# A nanobody on the helices of a DUF2383 protein

The surface this nanobody covers is helical, with small and greasy side chains lying among charged ones. It belongs to a DUF2383 domain-containing protein from an unclassified Microbacterium.

Target sequence: MNAQPERDPAKQLVTAKMLVAMFEAQLTEYADMSDHDRENTERGQDLTQRLPGLHQGHTHWTQRVKDLEHHITHTTSDTA

Starting nanobody: QVQLVESGGGVVQPGRSLRLSCAASGSSSSIVRSGWYRQAPGKQRELVASITGIFGTTNYADSVKGRFTISRDNSKNTMYLQMNSLKPEDTAVYYCYADQVVVDSSGKPKAADYWGQGTQVTVSS

A model of the two together, with the target as the first chain:
């Protein structure tokens, strides 16, 4: 029964923000590394390899958060 | 590319308040942390406050805890520093900054930081 995507926009917003946070954590880790560690540690090399996907995911879900916030604002304004 | 512009600095008496603003323009995607540094004459630049991530986790220097509050309004791409109970030792040029991770057109990742021009805060009786 509950195989369908969540339809409550407020719950969708929480989920989207959590996904943004997951991508942010790895982007922030990369930003906090020195150039030396990015190139010379196993973790730095792994993050460097995955960063295009991490960046794409962050961009996608950040836009989804924006779209959900606009939707909720319009729905709230219409019901108020 | 991100451009940051500070405003709100000035000369105030001790005990008074100021609110600094930092407006961002350009591409703001993948900014992972932003905040404020300050530099007093003859001293090294020091972190004042930062705000990290979608949930807005804040961090403050011990010297400003309880007096300064960092916040942001993502709809305006603007970050604020509310400075209460100002002291002469808060006199400095205040700089906003942002940390960004980008991927260039060839797919190569880069970490970049951006800085504003600075706004002077002077606390003097």
């Amino acid at each position: 029964m509950n195989a369908q995507p969540e339809r409550d926009p407020a719950k969708q917003l929480v989920t989207a923000k959590m996904l943004v946070a997951m991508f942010e954590a790895q982007l922030t880790e990369y930003a906090d590394m020195s150039d030396h560690d990015r190139e010379n540690t196993e973790r730095g090399q792994d993050l460097t390899q995955r960063l295009p996907g991490l960046h794409q995911g962050h961009t996608h879900w950040t836009q989804r958060v924006k779209d959900l916030e606009h939707h909720i604002t319009h729905t709230t304004s219409d019901t108020a | 590319q991100v451009q940051l512009v500070e405003s709100g600095g000035g000369v105030v008496q001790p005990g008074r308040s100021l609110r600094l603003s930092c407006a961002a323009s350009g591409s703001s995607s993948s900014i992972v942390r932003s905040g404020w540094y300050r530099q007093a004459p003859g001293k090294q630049r020091e972190l004042v406050a930062s705000i990290t991530g979608i949930f807005g986790t804040t961090n403050y220097a011990d010297s400003v805890k309880g007096r300064f509050t960092i916040s942001r309004d993502n709809s305006k791409n603007t970050m604020y520093l509310q400075m209460n109970s100002l002291k002469p030792e808060d006199t400095a040029v205040y700089y906003c900054y942002a940390d960004q991770v980008v991927v260039d057109s060839s797919g190569k990742p880069k970490a970049a930081d951006y800085w504003g021009q600075g706004t002077q805060v002077t606390v003097s009786s």

Residues are numbered sequentially along each chain, without an antibody numbering scheme. At the start, CDR2 lies against the target's K17 to E24, CDR1 reaches its L27, T28, D32 and H55, and CDR3 covers a patch around its Y30 and L51.

All structures and binding outcomes here come from computation, and none has been measured. Each mutant is built on the running best and compared with it. Changes always refer to the binder.

## The CDR2 and CDR3 contacts

The first mutant combines F55V and V103Y. The binder's F55 rests on the target's K17, M18 and A21, while V103 meets the target's L51, P52 and H55. This variant is likely to bind far less avidly than the starting design. No reliable bound arrangement emerges, so shrinking one contact and enlarging the other both remain possible causes.

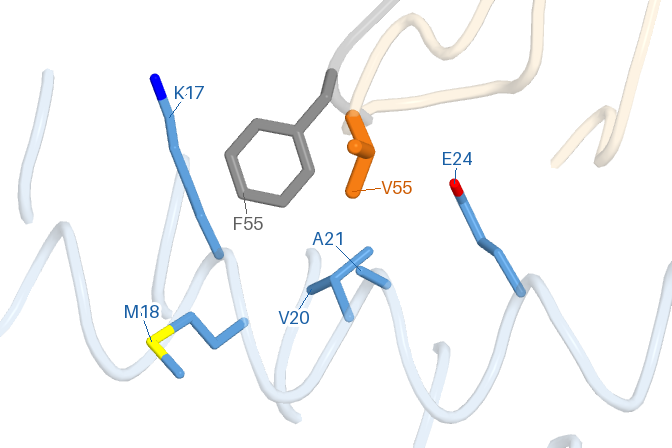
F55V beside the target's K17, M18, V20, A21 and E24, with the old side chain gray, the new one orange and target residues blue. Dashes in these pictures mark polar contacts in a single prediction; only those that persist from model to model count as bonds in the text.

Next come G53S and V101I. The binder's G53 only grazes the target's E24, and V101 sits against the target's L27, Y30, A31 and L51. The predicted effect on binding is strongly favorable, and this becomes the running best.

I101 now lies on the target's L27 and H55. The binder's S53 and F55 gain backbone hydrogen bonds to the target's E24, and T52 also bonds to it. The binder's R33 picks up the target's T28, while I54 stops packing against the target's K17, A21 and E24. Serine may steady CDR2 around the glutamate, and isoleucine may fit the helix better, but their contributions cannot be separated.

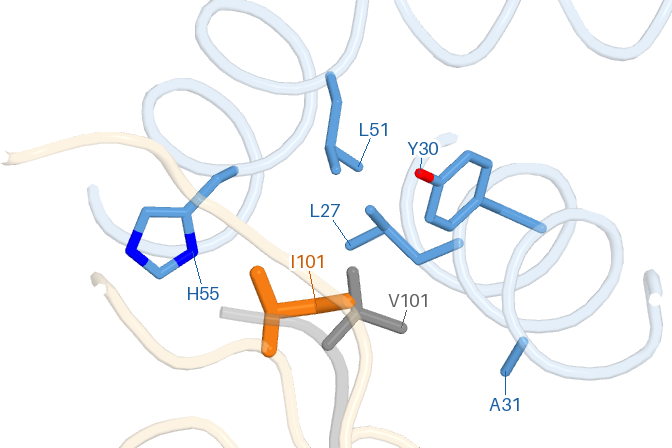
V101I among the target's L27, Y30, A31, L51 and H55.

With both changes in place, the next mutant adds F55N and D99Y. F55 now covers the target's K17 and A21, and D99 touches the target's A31, close to the like charge of its D32. Versus the running best, this is probably a much weaker binder. It has no dependable pose. Asparagine may be too polar to replace the ring, or tyrosine too bulky for position 99.

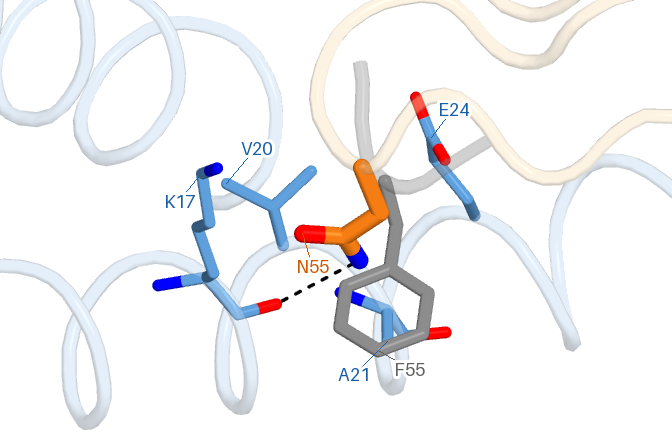
F55N with the target's K17, V20, A21 and E24.

## Around the target's D32

R33K and D99I both lie near the target's D32. The binder's R33 forms a salt bridge with it and leans on the target's T28, while D99 puts a second negative charge nearby. The variant is predicted to bind far less tightly than the running best.

Yet K33 keeps the salt bridge and the packing, and I99 still touches the target's A31 without the charge repulsion. The contacts do not explain this loss.

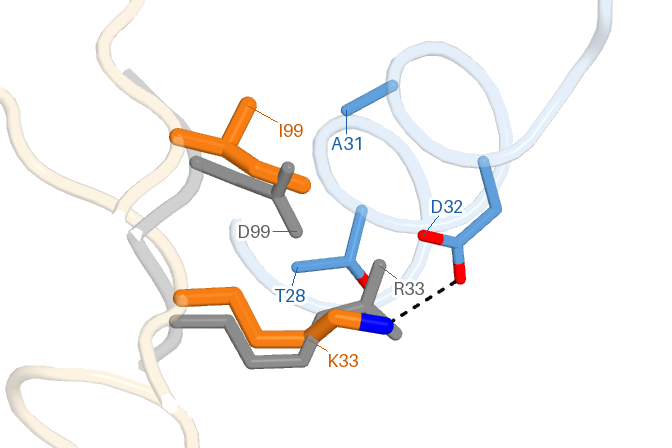
R33K and D99I beside the target's T28, A31 and D32.

## The flanks and the target's E24

I54V and P109L sit on opposite flanks of the interface. The binder's I54 touches the target's V20, T62 and V65, with a backbone bond to its E24, and P109 rests on the target's L51 and P52. The modelled interaction gains strength, making this the new running best.

V54 gives up the target's V65 but keeps its other partners. L109 extends to the target's H55, and the binder's A111 gains the target's A31. Leucine's longer reach plausibly covers more of this largely nonpolar patch, although the valine may contribute too.

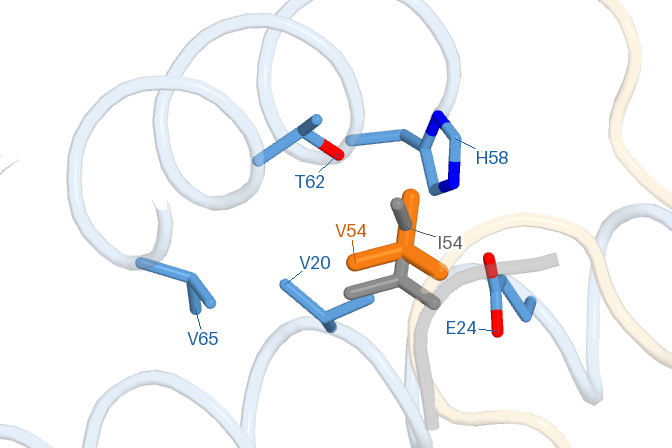
I54V with the target's V20, E24, H58, T62 and V65.

T52N and D99W are tried on this new background. The binder's T52 both packs against and hydrogen bonds to the target's E24, and D99 lies by the target's A31. This variant is likely to bind much less avidly than the running best. The model finds no convincing placement. Asparagine might miss the geometry of threonine's bond, or tryptophan might crowd the helix.

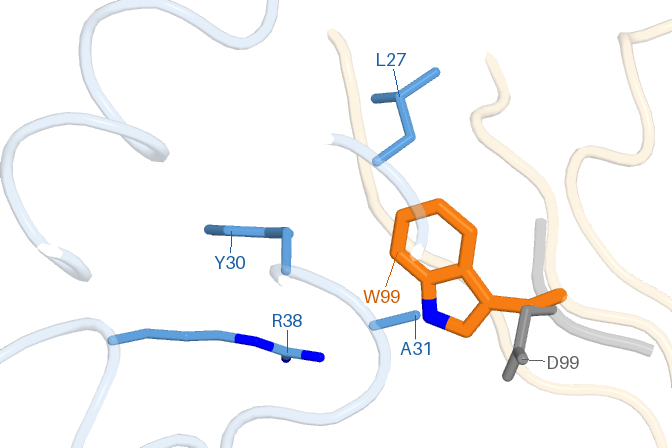
D99W near the target's L27, Y30, A31 and R38.

## Over the target's K17 and A21

F55V returns, paired with V102A. F55 lies across the target's K17 and A21 and bonds through its backbone to the target's E24, whereas V102 has no lasting contact. The computed effect on binding is unfavorable.

V55 touches the target's K17, V20 and A21 but loses the backbone bond. A102 stays out of contact, and the binder's I101 adds the target's L51. Losing the broad ring is a plausible cause, though position 102 could affect the shape of CDR3.

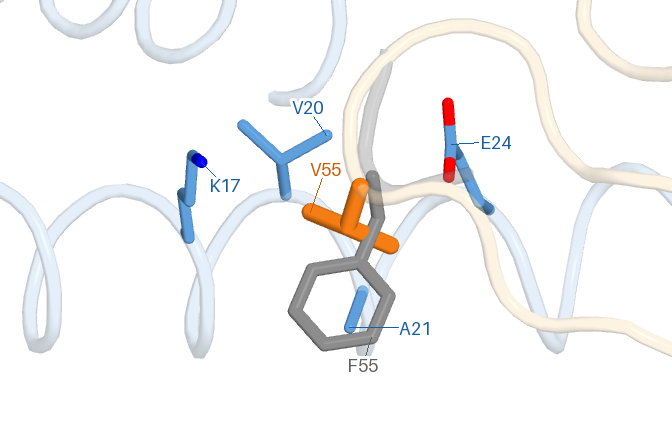
F55V against the target's K17, V20, A21 and E24.

Another mutant joins F55V to K108N, again replacing the ring over the target's K17 and A21, along with a lysine that has no regular partner. Versus the running best, it is probably the weaker binder. V55 reaches only the target's V20 and A21, without the backbone bond, and N108 forms no consistent contact. Suspicion again falls on the smaller side chain at 55.

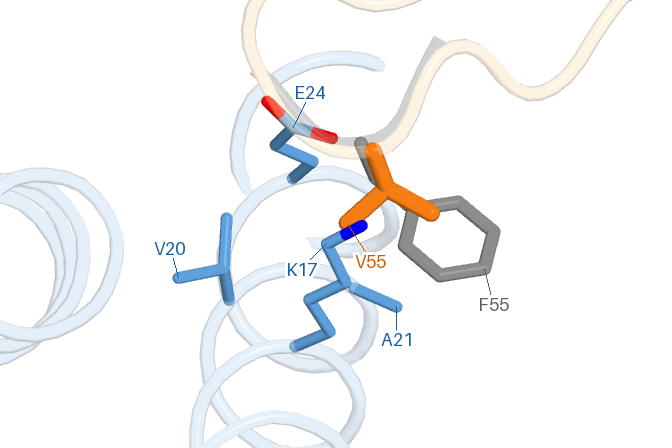
F55V and the nearby target residues K17, V20, A21 and E24.

Then F55V is combined with D99N, altering both that ring and the aspartate near the target's A31 and D32. This variant is expected to bind less tightly than the running best.

N99 keeps its contact with the target's A31 and sheds the charge. V55 touches the target's V20 and A21 and this time retains the bond to its E24, so loss of that bond cannot explain every F55V result. Valine may simply cover too little surface, although it is never tested alone.

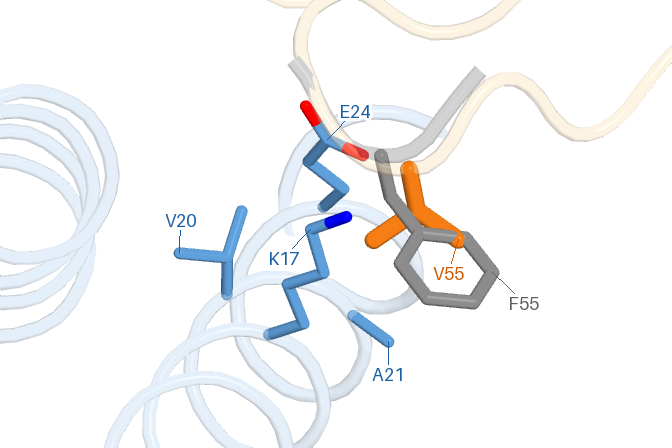
F55V alongside K17, V20, A21 and E24 of the target.

## The L51 patch and the CDR2 backbone

In the mutant with G56E and L109G, the binder's G56 starts out brushing the target's E24, and L109 covers the target's L51, P52 and H55. The predicted interaction loses strength against the running best.

E56 remains marginal, G109 only skims the target's Y30 and L51, and the binder's A111 loses the target's A31. New contacts from the binder's S30, F55 and I101, to the target's H55, M18 and L51 respectively, apparently do not compensate. Removing leucine's packing is a likely cost, and placing an acid near the target's E24 may be another.

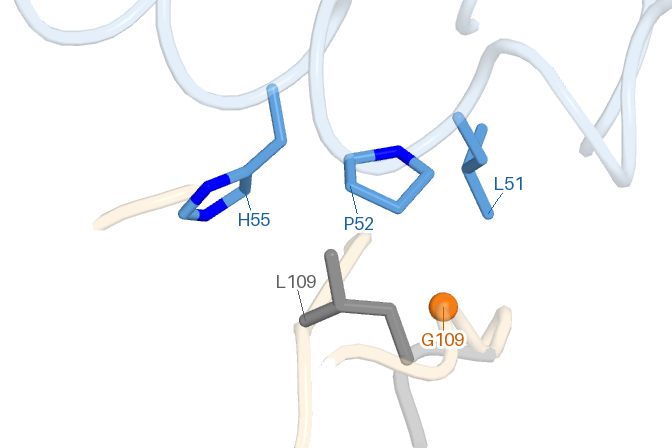
L109G beside the target's L51, P52 and H55.

V54P and F55Y alter neighbors that both make backbone bonds to the target's E24. V54 also touches the target's V20 and T62, and F55 its K17 and A21. The variant is likely to bind far less avidly than the running best. It yields no trustworthy pose. Proline lacks a backbone NH to donate and restricts the loop's shape, which could disrupt the hold on the glutamate.

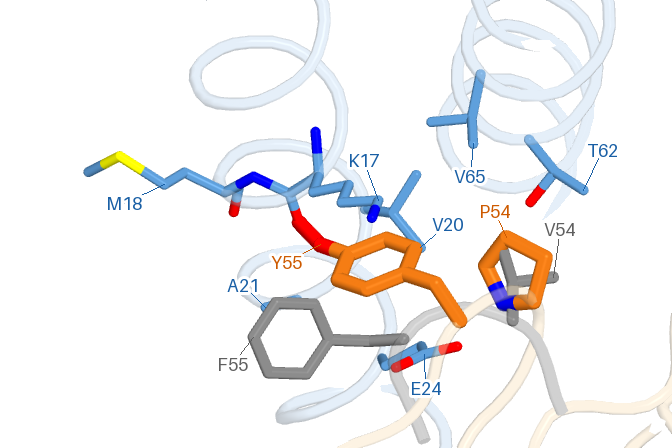
V54P and F55Y with the target's K17, M18, V20, A21, E24, T62 and V65.

F55Y appears next with S53T. The binder's S53 bonds through its backbone to the target's E24, as does F55 while covering the target's K17 and A21. The predicted effect on binding is about neutral, and the running best stays.

T53 and Y55 preserve those contacts, probably because threonine resembles serine and tyrosine keeps the aromatic ring. Since tyrosine is tolerated here, proline looks the likelier problem in the previous mutant.

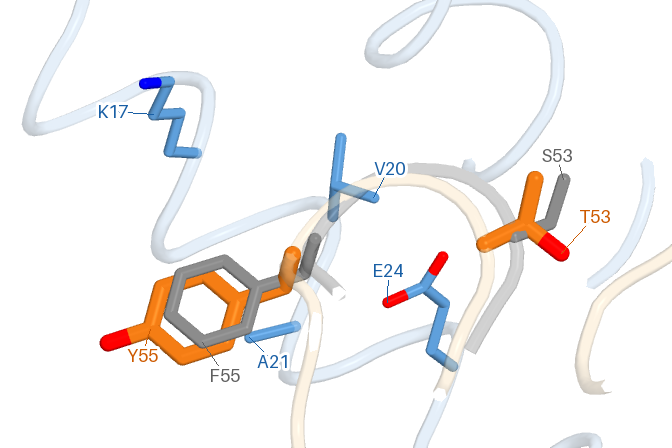
S53T and F55Y near the target's K17, V20, A21 and E24.

## CDR3 and CDR1 along the helices

D99E and I101V lengthen the acid beside the target's A31 and D32 and shorten the side chain on its L27 and H55. Versus the running best, this is probably a far weaker binder. No credible complex is obtained. Glutamate could bring its charge nearer the target's D32, while valine could loosen the packing, though the starting design did dock with V101.

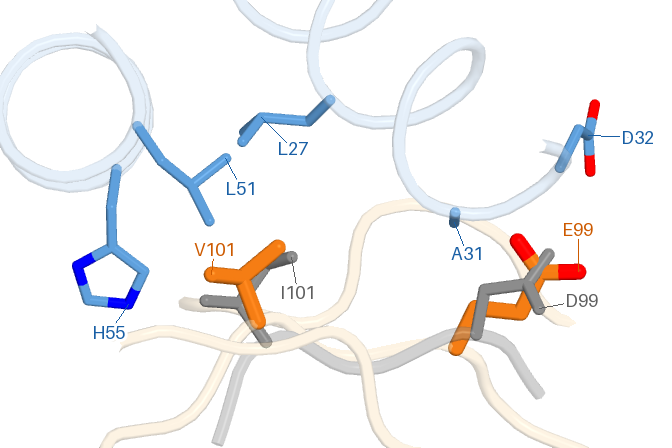
D99E and I101V among the target's L27, A31, D32, L51 and H55.

R33Y and L109E replace the arginine that pairs with the target's D32 and the leucine on its L51, P52 and H55. The variant is predicted to bind much less tightly than the running best. Its placement is unresolved, but chemistry suggests two costs: tyrosine cannot form the salt bridge, and glutamate puts a charge against nonpolar surface.

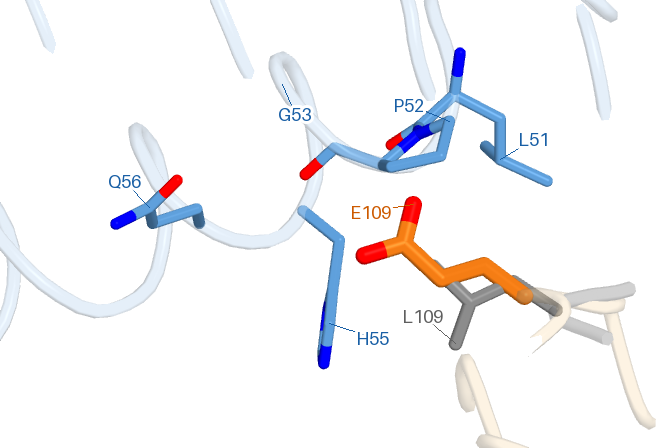
L109E laid onto the earlier design's pose, with the target's L51, P52, G53, H55 and Q56.

R33H and F55W change the arginine on the target's T28 and D32 and the ring on its K17 and A21. The modelled interaction loses a great deal of strength. There is no reliable pose to inspect. Histidine is shorter than arginine and mostly neutral, and tryptophan may be too large, so this pair does not settle whether a bigger ring fits.

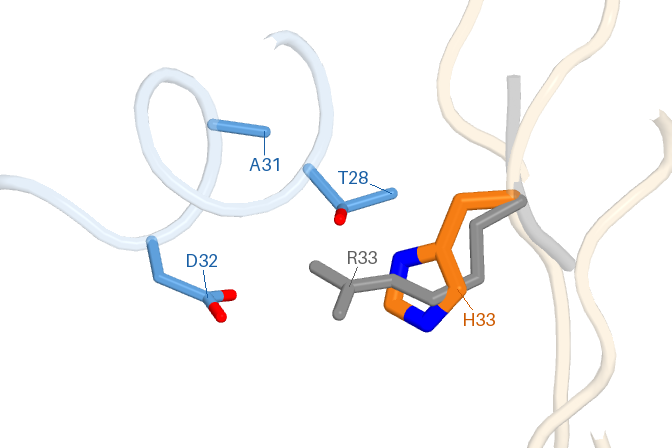
R33H laid onto the earlier design's pose, beside the target's T28, A31 and D32.

S30K and D99G come next. The binder's S30 now makes only glancing contact with the target's H55, and D99 sits against the target's A31. This variant is likely to bind far less avidly than the running best. The model cannot place it with confidence. Lysine may crowd the edge of the site, or glycine may make the base of CDR3 too flexible.

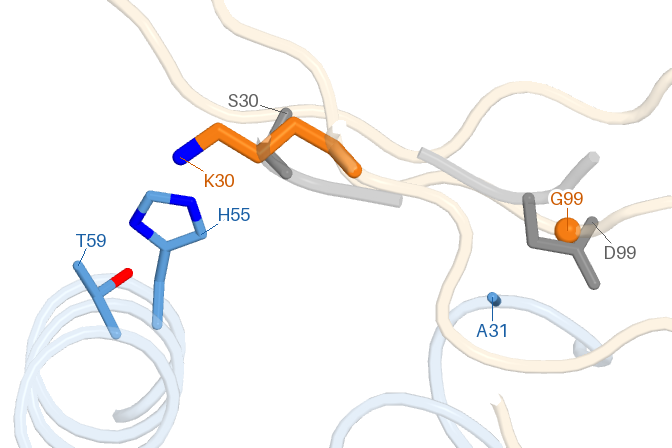
S30K and D99G with the target's A31, H55 and T59.

R33N is paired with A111S. R33 supplies the salt bridge to the target's D32, and A111 nestles against the target's Y30 and A31. The computed effect on binding is strongly unfavorable. No clear docking results. Asparagine lacks arginine's reach and charge, and serine adds polarity to a nonpolar contact. Lysine also fared badly at 33, so more than charge may matter, though every replacement there came with a second change.

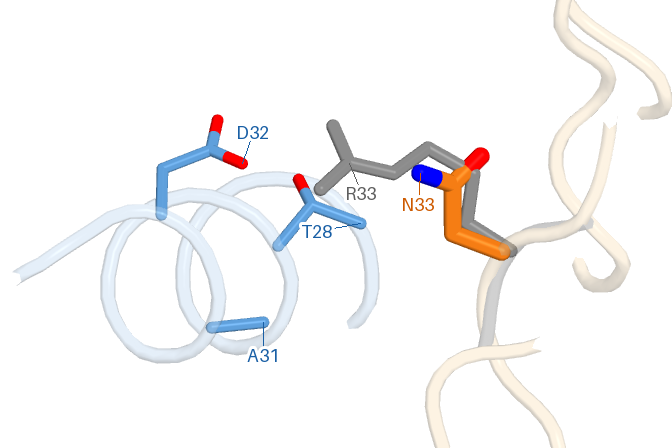
R33N laid onto the earlier design's pose, near the target's T28, A31 and D32.

## Beside the target's L27

V32K and T52R introduce positive charges where the binder's V32 touches the target's L27 and its T52 bonds to the target's E24. Versus the running best, this is probably a much weaker binder. The bound arrangement is uncertain. Arginine near a glutamate sounds attractive, but both new side chains may be too long for the spaces they inherit.

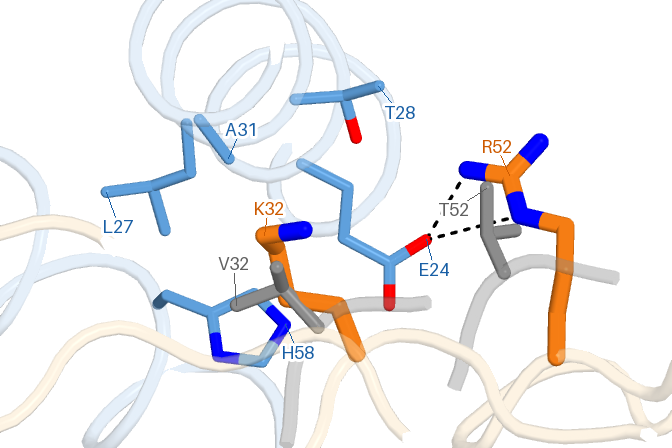
V32K and T52R among the target's E24, L27, T28, A31 and H58.

V32T and F55R alter the valine on the target's L27 and the ring over its K17 and A21. The variant is expected to bind far less tightly than the running best. It too lacks a believable pose. Threonine puts a hydroxyl against a leucine, and arginine might repel the target's K17, so either could be responsible.

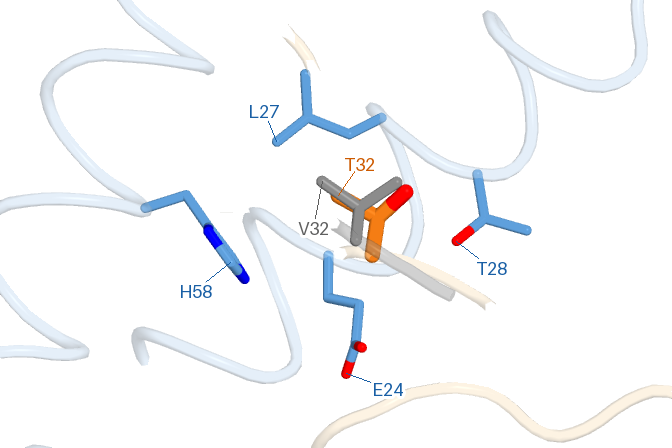
V32T beside the target's E24, L27, T28 and H58.

## What this surface wants

The best design overall carries G53S, I54V, V101I and P109L. It is predicted to bind far better than the start, with moderate confidence in the modelled interface.

Final nanobody: QVQLVESGGGVVQPGRSLRLSCAASGSSSSIVRSGWYRQAPGKQRELVASITSVFGTTNYADSVKGRFTISRDNSKNTMYLQMNSLKPEDTAVYYCYADQIVVDSSGKLKAADYWGQGTQVTVSS

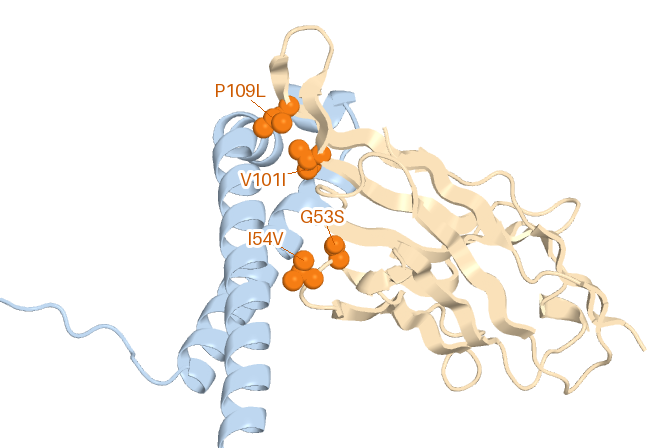
The final complex, with the target pale blue, the binder pale orange and side chains that differ from the start shown as orange spheres.

The predictions favor a CDR2 that surrounds the target's E24 with hydrogen bonds, from the binder's T52 and the backbone of positions 53 to 55. Serine or threonine suits 53, a branched nonpolar residue suits 54, and phenylalanine or tyrosine at 55 covers the target's K17 and A21.

Elsewhere they favor nonpolar packing: the binder's V32 and I101 on the target's L27, L109 on its L51, P52 and H55, and A111 on its Y30 and A31. The binder's R33 is worth keeping opposite the target's D32. So is D99, despite its charge, since every mutant replacing it is predicted to bind worse.

The computed results argue against proline at 54, small or charged residues at 55 and 109, polar residues at 32, and long side chains at 52. Because all changes came in pairs, these preferences are inferences about each position.